The surface this binder covers is a patchwork of helix and loop on an AraC effector-binding domain-containing protein, with aromatic side chains lying among polar and charged ones.

Target sequence: MNMNYETVNLCEMTVAGLLVRTTNENGRAMSDIGRVWEEFLKNDGYPAIKNKVNSKSIGLYTDYEGDFTKPYNFLACCEISEAGELPGKMVTKTIPAGTYAKFTVKGHVQRAVGEFWTNLWSMQLDRKYSCDFEEYQNNSGDMDHQEIHIYIALNE

Starting design, a 91-residue minibinder: MTLLEKLKELLDVAKSSGATDEDVLAVAKKHGFDLDKEIEALKEIAAELKALENEAEEQGEKDLELKFFELKHEVKFAIALFEKVAEAARQ

Modelled complex:
């Protein structure tokens, strides 16, 4: 997998979605994250959000207890234009403005993203561990040929 | 204690809530682990699991492909955790 990245500066983003707290140990992240995505994509989830900024969906990693070896919160979410009424159990989070490493990942959604994270864990990138997120471009109906932009917060 | 039992103990400590890199290093030193050697062995296992995943994909065995991917993912987490601990030991 190509682990080249572009350093970008992002403006603050507001997102809304469903939250789960998880860890990377014992396969918990795969299970918990998969379940929250399944719930988020139901008719009373993502489709019910009224103020989406675009057609993209976001997997947000936030509220880290430390680094990738410790617990964190995951949100299956999307960008919203402003706070407002949200379906059910949804919460809002802020992705802070700042400097990010932007990776472009292409392939089968589950395998390409999973392979990215395991490669990232072995890199000596100066990670901030504030917020990291996967932005699903949703510009193809072919699950084997998806484009995902992954943003990793950097220390400045 | 066998090598497998020692590795399991090291991984269990490393995964426990509140464990520090120093806690993991202490267990590694207790058992006389050469972390670089163990990392290299795990990388060989990950490469074998990748090859098995690719074979399963070619044969259309989707459940088996997923199983090898999941096992490889767990091995790569252990590699990254041991690499972090080994780097801390050099400082």
């Amino acid at each position: 997998m190509n682990m080249n990245y572009e350093t970008v500066n992002l403006c603050e983003m507001t997102v809304a979605g469903l939250l789960v707290r998880t860890t990377n140990e014992n396969g918990r992240a795969m299970s918990d994250i998969g379940r929250v995505w399944e719930e988020f994509l139901k008719n009373d989830g993502y489709p019910a959000i009224k103020n989406k900024v675009n057609s993209k969906s976001i997997g947000l990693y936030t509220d880290y207890e430390g680094d990738f070896t410790k617990p964190y919160n995951f949100l299956a979410c999307c960008e919203i234009s402003e706070a407002g009424e949200l379906p059910g159990k949804m919460v809002t989070k802020t992705i802070p403005a700042g400097t990010y490493a932007k990776f472009t990942v292409k392939g089968h959604v589950q395998r390409a993203v999973g392979e990215f994270w395991t490669n990232l864990w072995s890199m000596q990138l100066d990670r901030k561990y504030s917020c990291d997120f996967e932005e699903y471009q949703n510009n193809s109906g072919d699950m084997d040929h998806q484009e995902i932009h992954i943003y990793i917060a950097l220390n400045e | 204690m066998t090598l497998l039992e020692k590795l399991k103990e090291l991984l269990d400590v490393a995964k426990s809530s509140g464990a520090t890199d120093e806690d993991v290093l202490a267990v590694a030193k207790k058992h006389g682990f050469d972390l670089d050697k163990e990392i290299e062995a795990l990388k060989e296992i990950a490469a074998e699991l990748k090859a098995l995943e690719n074979e399963a994909e070619e044969q259309g065995e989707k459940d088996l492909e997923l199983k090898f991917f999941e096992l490889k993912h767990e091995v790569k987490f252990a590699i990254a955790l041991f690499e972090k601990v080994a780097e801390a030991a050099r400082q």

The starting design meets the target mainly through helix 4, with help from helix 1, the loop after it and helix 3. Every structure and every shift in binding here comes from computation, not experiment. Each design mutates the running best, initially the starting design, and its mutations carry forward only if it takes that place.

Problem: What does F69T+F77Y do to the binder's helix 4?

Solution: It scores far below the starting design. Binder F69 rests against the target's M30, R111 and G114, and F77 against the target's N24, F68, T69 and W121. The mutant cannot be placed reliably on the target. Losing one ring or adding a hydroxyl to the other could be responsible.

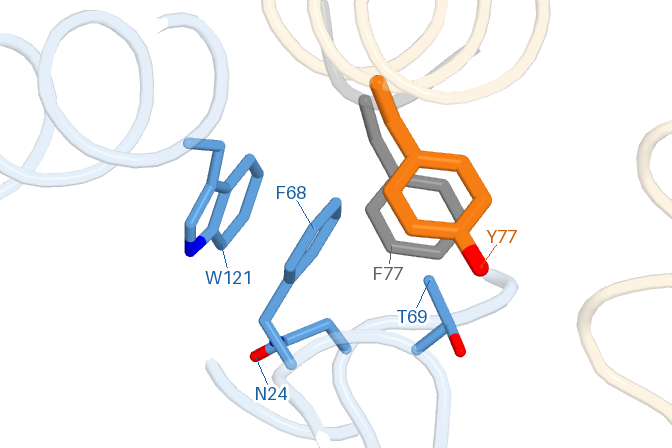
F77Y laid onto the earlier pose near target N24, F68, T69 and W121, with the old side chain gray, the new one orange and target residues blue. These views use one predicted model apiece and draw its polar contacts as dashes; some don't hold up in repeat predictions, and the text doesn't count them.

Problem: How does E74N+A80Y fare on the same helix?

Solution: The modelled interaction gets much weaker, with no dependable bound arrangement. Originally, binder E74 touches target N26 and hydrogen-bonds to the backbone of neighboring G27, while binder A80 tucks against target F68 and W121. Tyrosine may be too bulky there, though E74N could also contribute.

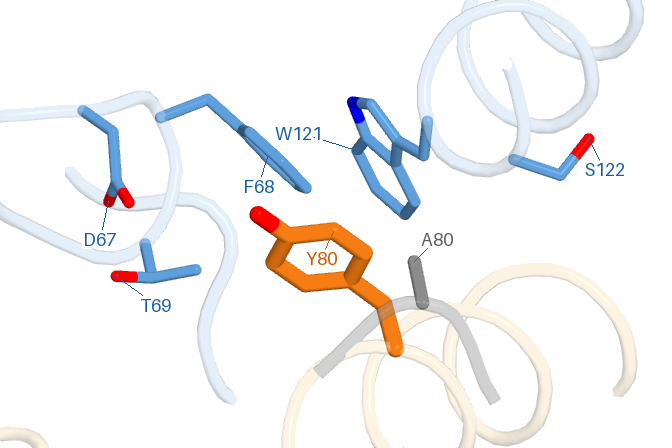
A80Y among target D67, F68, T69, W121 and S122.

Problem: What about K15H+F69E, in helices 1 and 4?

Solution: This design is expected to be a far weaker binder, and its placement is uncertain. Binder K15 normally leans on target E25 and hydrogen-bonds to target N26. F69E puts a charge where a nonpolar ring covered target M30, a plausible cost, but the two mutations are not separated.

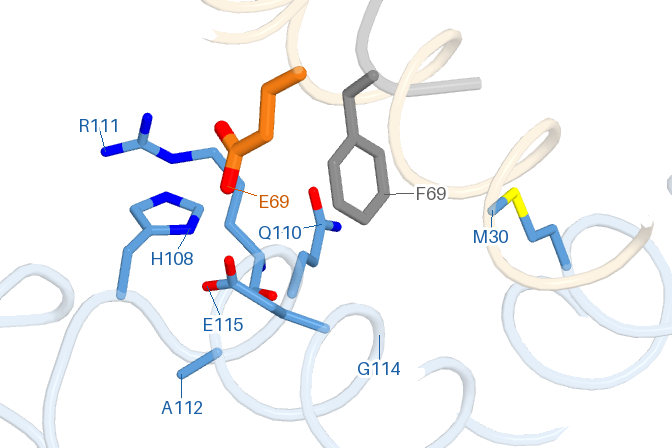
F69E overlaid on the earlier pose, near target M30, R111 and G114.

Problem: What happens with E87R, near the end of helix 4?

Solution: It scores far above the starting design and becomes the running best. The glutamate has no lasting contact, whereas the longer arginine reaches Q124 in a target loop. That probably extends the interface, although binder K76 loses its hydrogen bond to target N119.

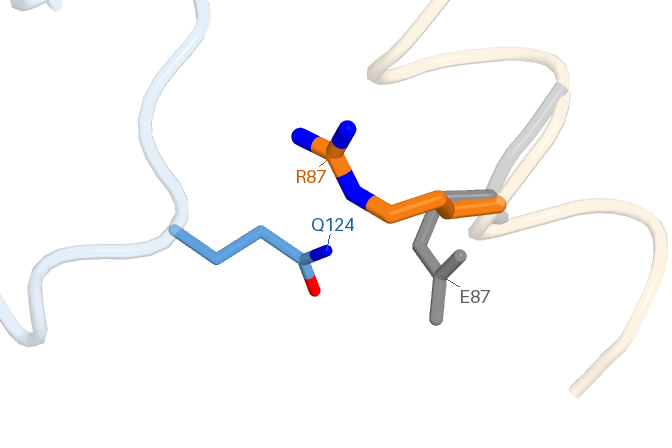
E87R beside target Q124.

Problem: How does the loop after helix 1 take S16W+S17N?

Solution: Predicted binding is about the same, so neither mutation is kept. Binder position 16 holds its hydrogen bond to target K70, a backbone interaction that need not depend on the side chain. Position 17 only grazes the target, at E65 before and at E65 and P71 afterward. The bond from binder K76 to target N119 returns without evident benefit.

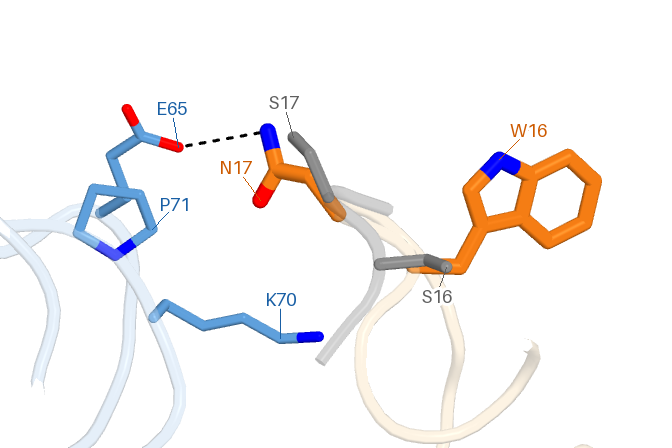
S16W+S17N near target E65, K70 and P71.

Problem: What does G18K+E83Q do, pairing that loop with helix 4?

Solution: The modelled interaction gets stronger, and both mutations carry forward. Binder position 18 still brushes target K70, and Q83 keeps the glutamate's hydrogen bond to target S122, as a neutral amide can. Binder K76 regains target N119, but that also happens with S16W+S17N, so the contacts leave the gain unexplained.

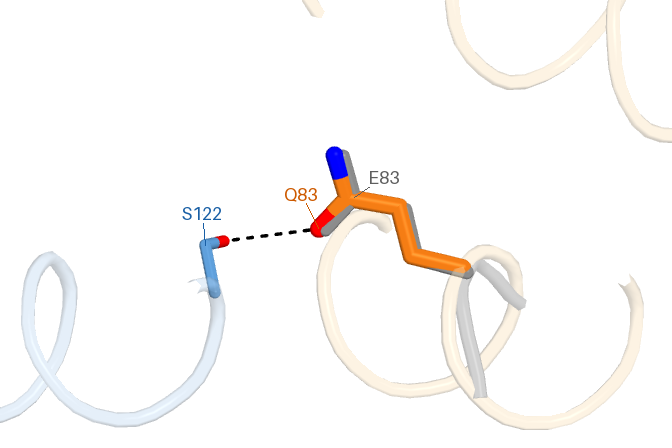
E83Q beside target S122.

Problem: What is the effect of K15A alone?

Solution: It scores about level with the running best and is set aside. In this background, the helix 1 lysine only skims target E25 and N26, and alanine still skims E25. There seems to be little to lose by trimming it.

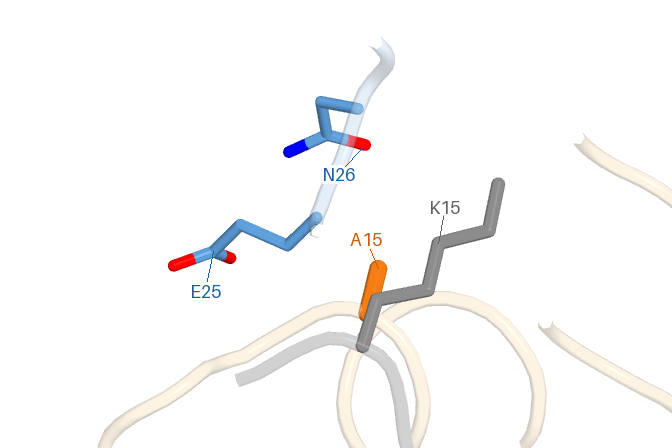
K15A near target E25 and N26.

Problem: And K15A+H73K?

Solution: The pair is expected to be a much weaker binder. On helix 4, H73 nestles against target M30, G114, T118 and W121, while lysine keeps only G114 and T118. Binder K76 also loses its bond to target N119. Since K15A alone is neutral in this background, H73K is the likely cause, perhaps because a flexible, charged chain cannot fill the space as a flat ring does.

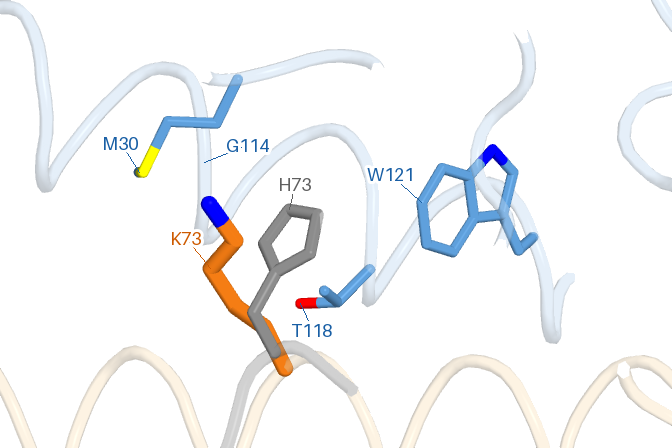
H73K among target M30, G114, T118 and W121.

Problem: What comes of A78R+L81R on helix 4?

Solution: This design scores above the running best and replaces it. Position 78 has no consistent contact either way. Binder R81 lies against target T69 as leucine does, and binder K15 now packs and hydrogen-bonds with target N26. Yet like charges also approach: binder R81 to target K70, and binder D21 to target D67. The N26 contact may outweigh these, but neither arginine can be credited alone.

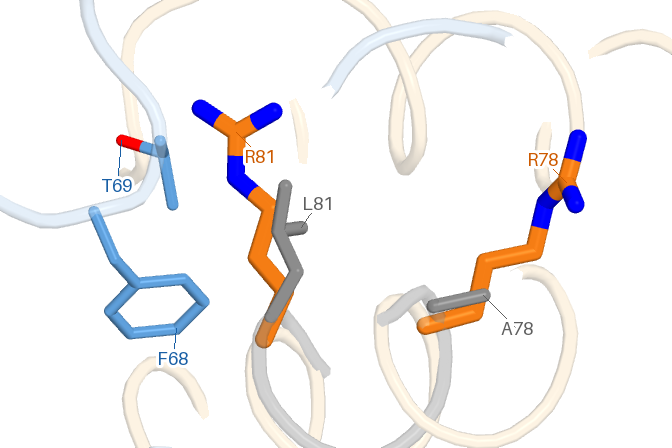
A78R+L81R with target F68 and T69.

Problem: How does S16N+T20W fare in the binder's loop?

Solution: The modelled interaction gets weaker. Position 16 loses its faint contact with target E25 and T69, while W20 settles against target K70, which threonine only brushes. Other contacts form too, but hydrogen bonds from binder K15 and K76 to target N26 and T118, respectively, disappear. The added packing may not repay those losses.

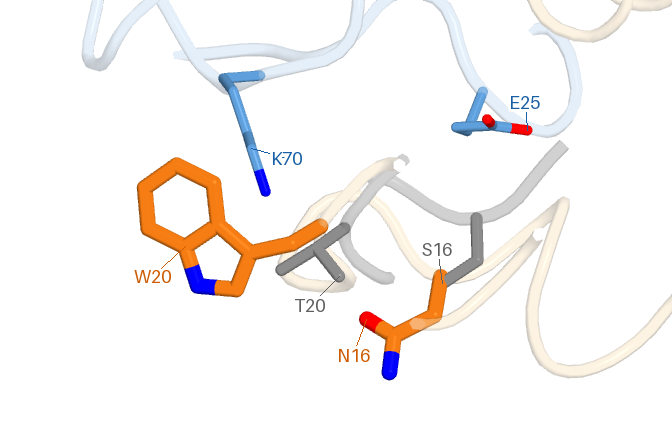
S16N+T20W near target E25 and K70.

Problem: What does S17H do in the same loop?

Solution: Predicted binding hardly moves, and serine stays. In the running best, S17 rests on target T23, makes backbone hydrogen bonds with target E25 and K70, and has a further hydrogen bond to E25. Histidine preserves all of this, and its added contact with target P71 apparently matters little.

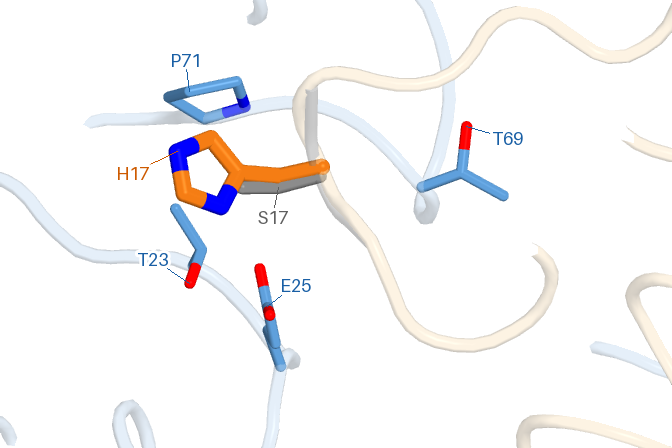
S17H among target T23, E25, T69 and P71.

Problem: How does helix 4 respond to F77D+A80V?

Solution: The design scores far below the running best, with no trustworthy fit to the target. Binder F77 and A80 both sit against target F68 and W121. Aspartate would bring a charge to these rings, and branched valine may crowd them, so either could be at fault.

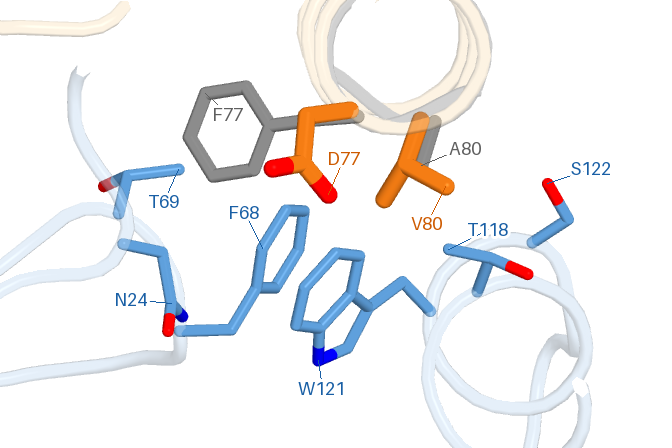
F77D+A80V laid onto the earlier pose, near target N24, F68, T69 and W121.

Problem: What about S17D, back in the loop?

Solution: A far weaker binder is expected. Aspartate keeps the backbone bond to target K70 and meets target P71, but gives up the packing on T23 and the hydrogen bonds to E25. Gains elsewhere, including a salt bridge from binder R78 to target E25, do not compensate. Repulsion between the aspartate and E25 is a likely reason, since serine and histidine are both tolerated.

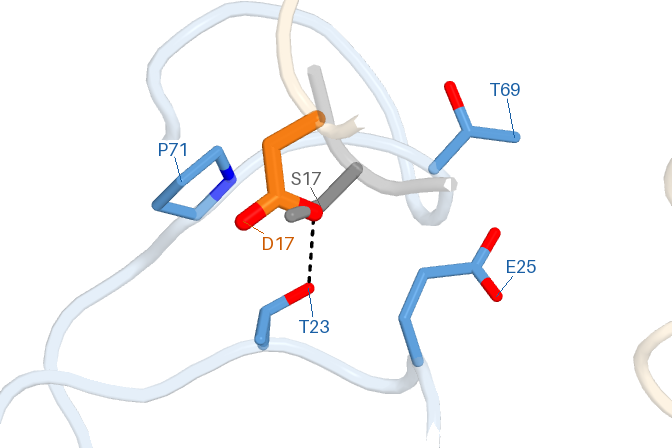
S17D among target T23, E25, T69 and P71.

Problem: What follows from S17E+E74D?

Solution: The modelled interaction gets much weaker. Binder E17 keeps the backbone bonds and touches target T23 and P71, but trades the further hydrogen bond to target E25 for a close approach of negative charges. On helix 4, the shorter D74 loses a light touch on target N26. The result echoes S17D, though E74D may share the blame.

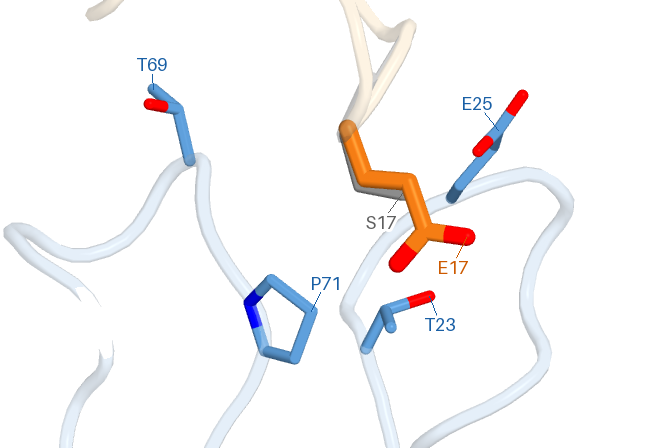
S17E among target T23, E25, T69 and P71.

Problem: How does K15A+L66Q fare, in helices 1 and 4?

Solution: It is expected to be a stronger binder and becomes the running best. Binder Q66 lightly touches target M30 and Q110, where leucine has no stable contact. A15 gives up the lysine's hydrogen bond to target N26, but binder R78 supplies one, and binder R81 no longer crowds target K70. K15A alone is neutral only in an earlier background, as far as tested, so the gain belongs to the pair.

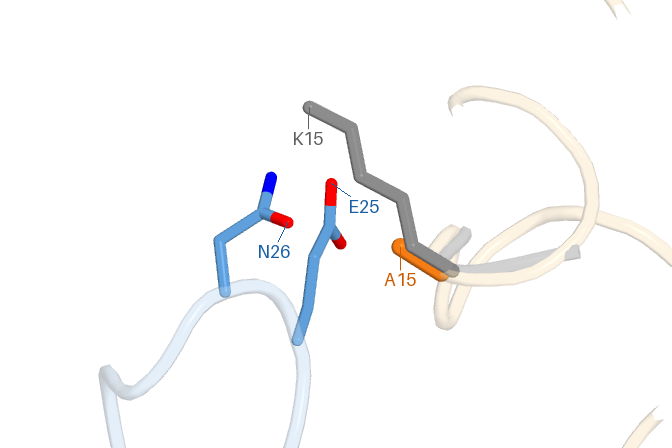
K15A near target E25 and N26.

Problem: What does F77S+Q83L do on helix 4?

Solution: It scores far below the running best and finds no convincing position on the target. Serine is probably too small to replace the ring against target F68 and W121, and leucine's side chain cannot hydrogen-bond to target S122. Their separate costs are unknown.

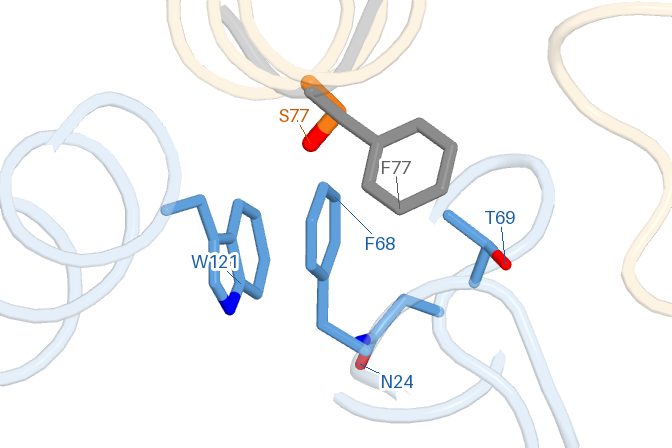
F77S overlaid on the earlier pose, near target N24, F68, T69 and W121.

The best design overall carries K15A+G18K+L66Q+A78R+L81R+E83Q+E87R. It scores far above the starting design, and its interface is predicted with confidence.

Its sequence: MTLLEKLKELLDVAASSKATDEDVLAVAKKHGFDLDKEIEALKEIAAELKALENEAEEQGEKDLEQKFFELKHEVKFRIARFQKVARAARQ

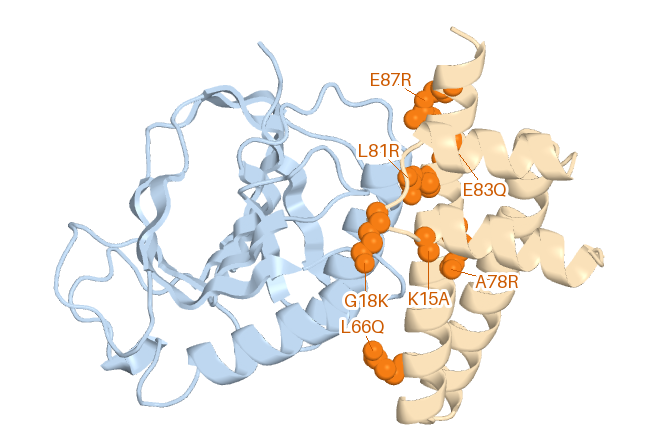
The whole final complex, with the target pale blue, the binder pale orange and side chains that differ from the start as orange spheres.

The predictions favor a binder helix that lays rings against the target's nonpolar surface: F69 on M30, H73 on M30 and W121, and F77 on F68 and W121, with a small A80 alongside. Every design altering these positions scores far lower, although each also carries a second mutation.

Around that core, they favor long polar side chains. Binder E57 and E65 form salt bridges with target R111, as binder K84 does with target D67. Binder K76, R78 and Q83 hydrogen-bond to target N119, N26 and S122, respectively. Arginine at binder position 87, reaching target Q124, gives the clearest predicted gain from a single mutation.

In the binder's loop, position 17 suits serine or histidine, either of which can hydrogen-bond to target E25. The predictions argue against an acid there and, more tentatively, against putting charge into the core, removing its rings or adding bulk at position 80.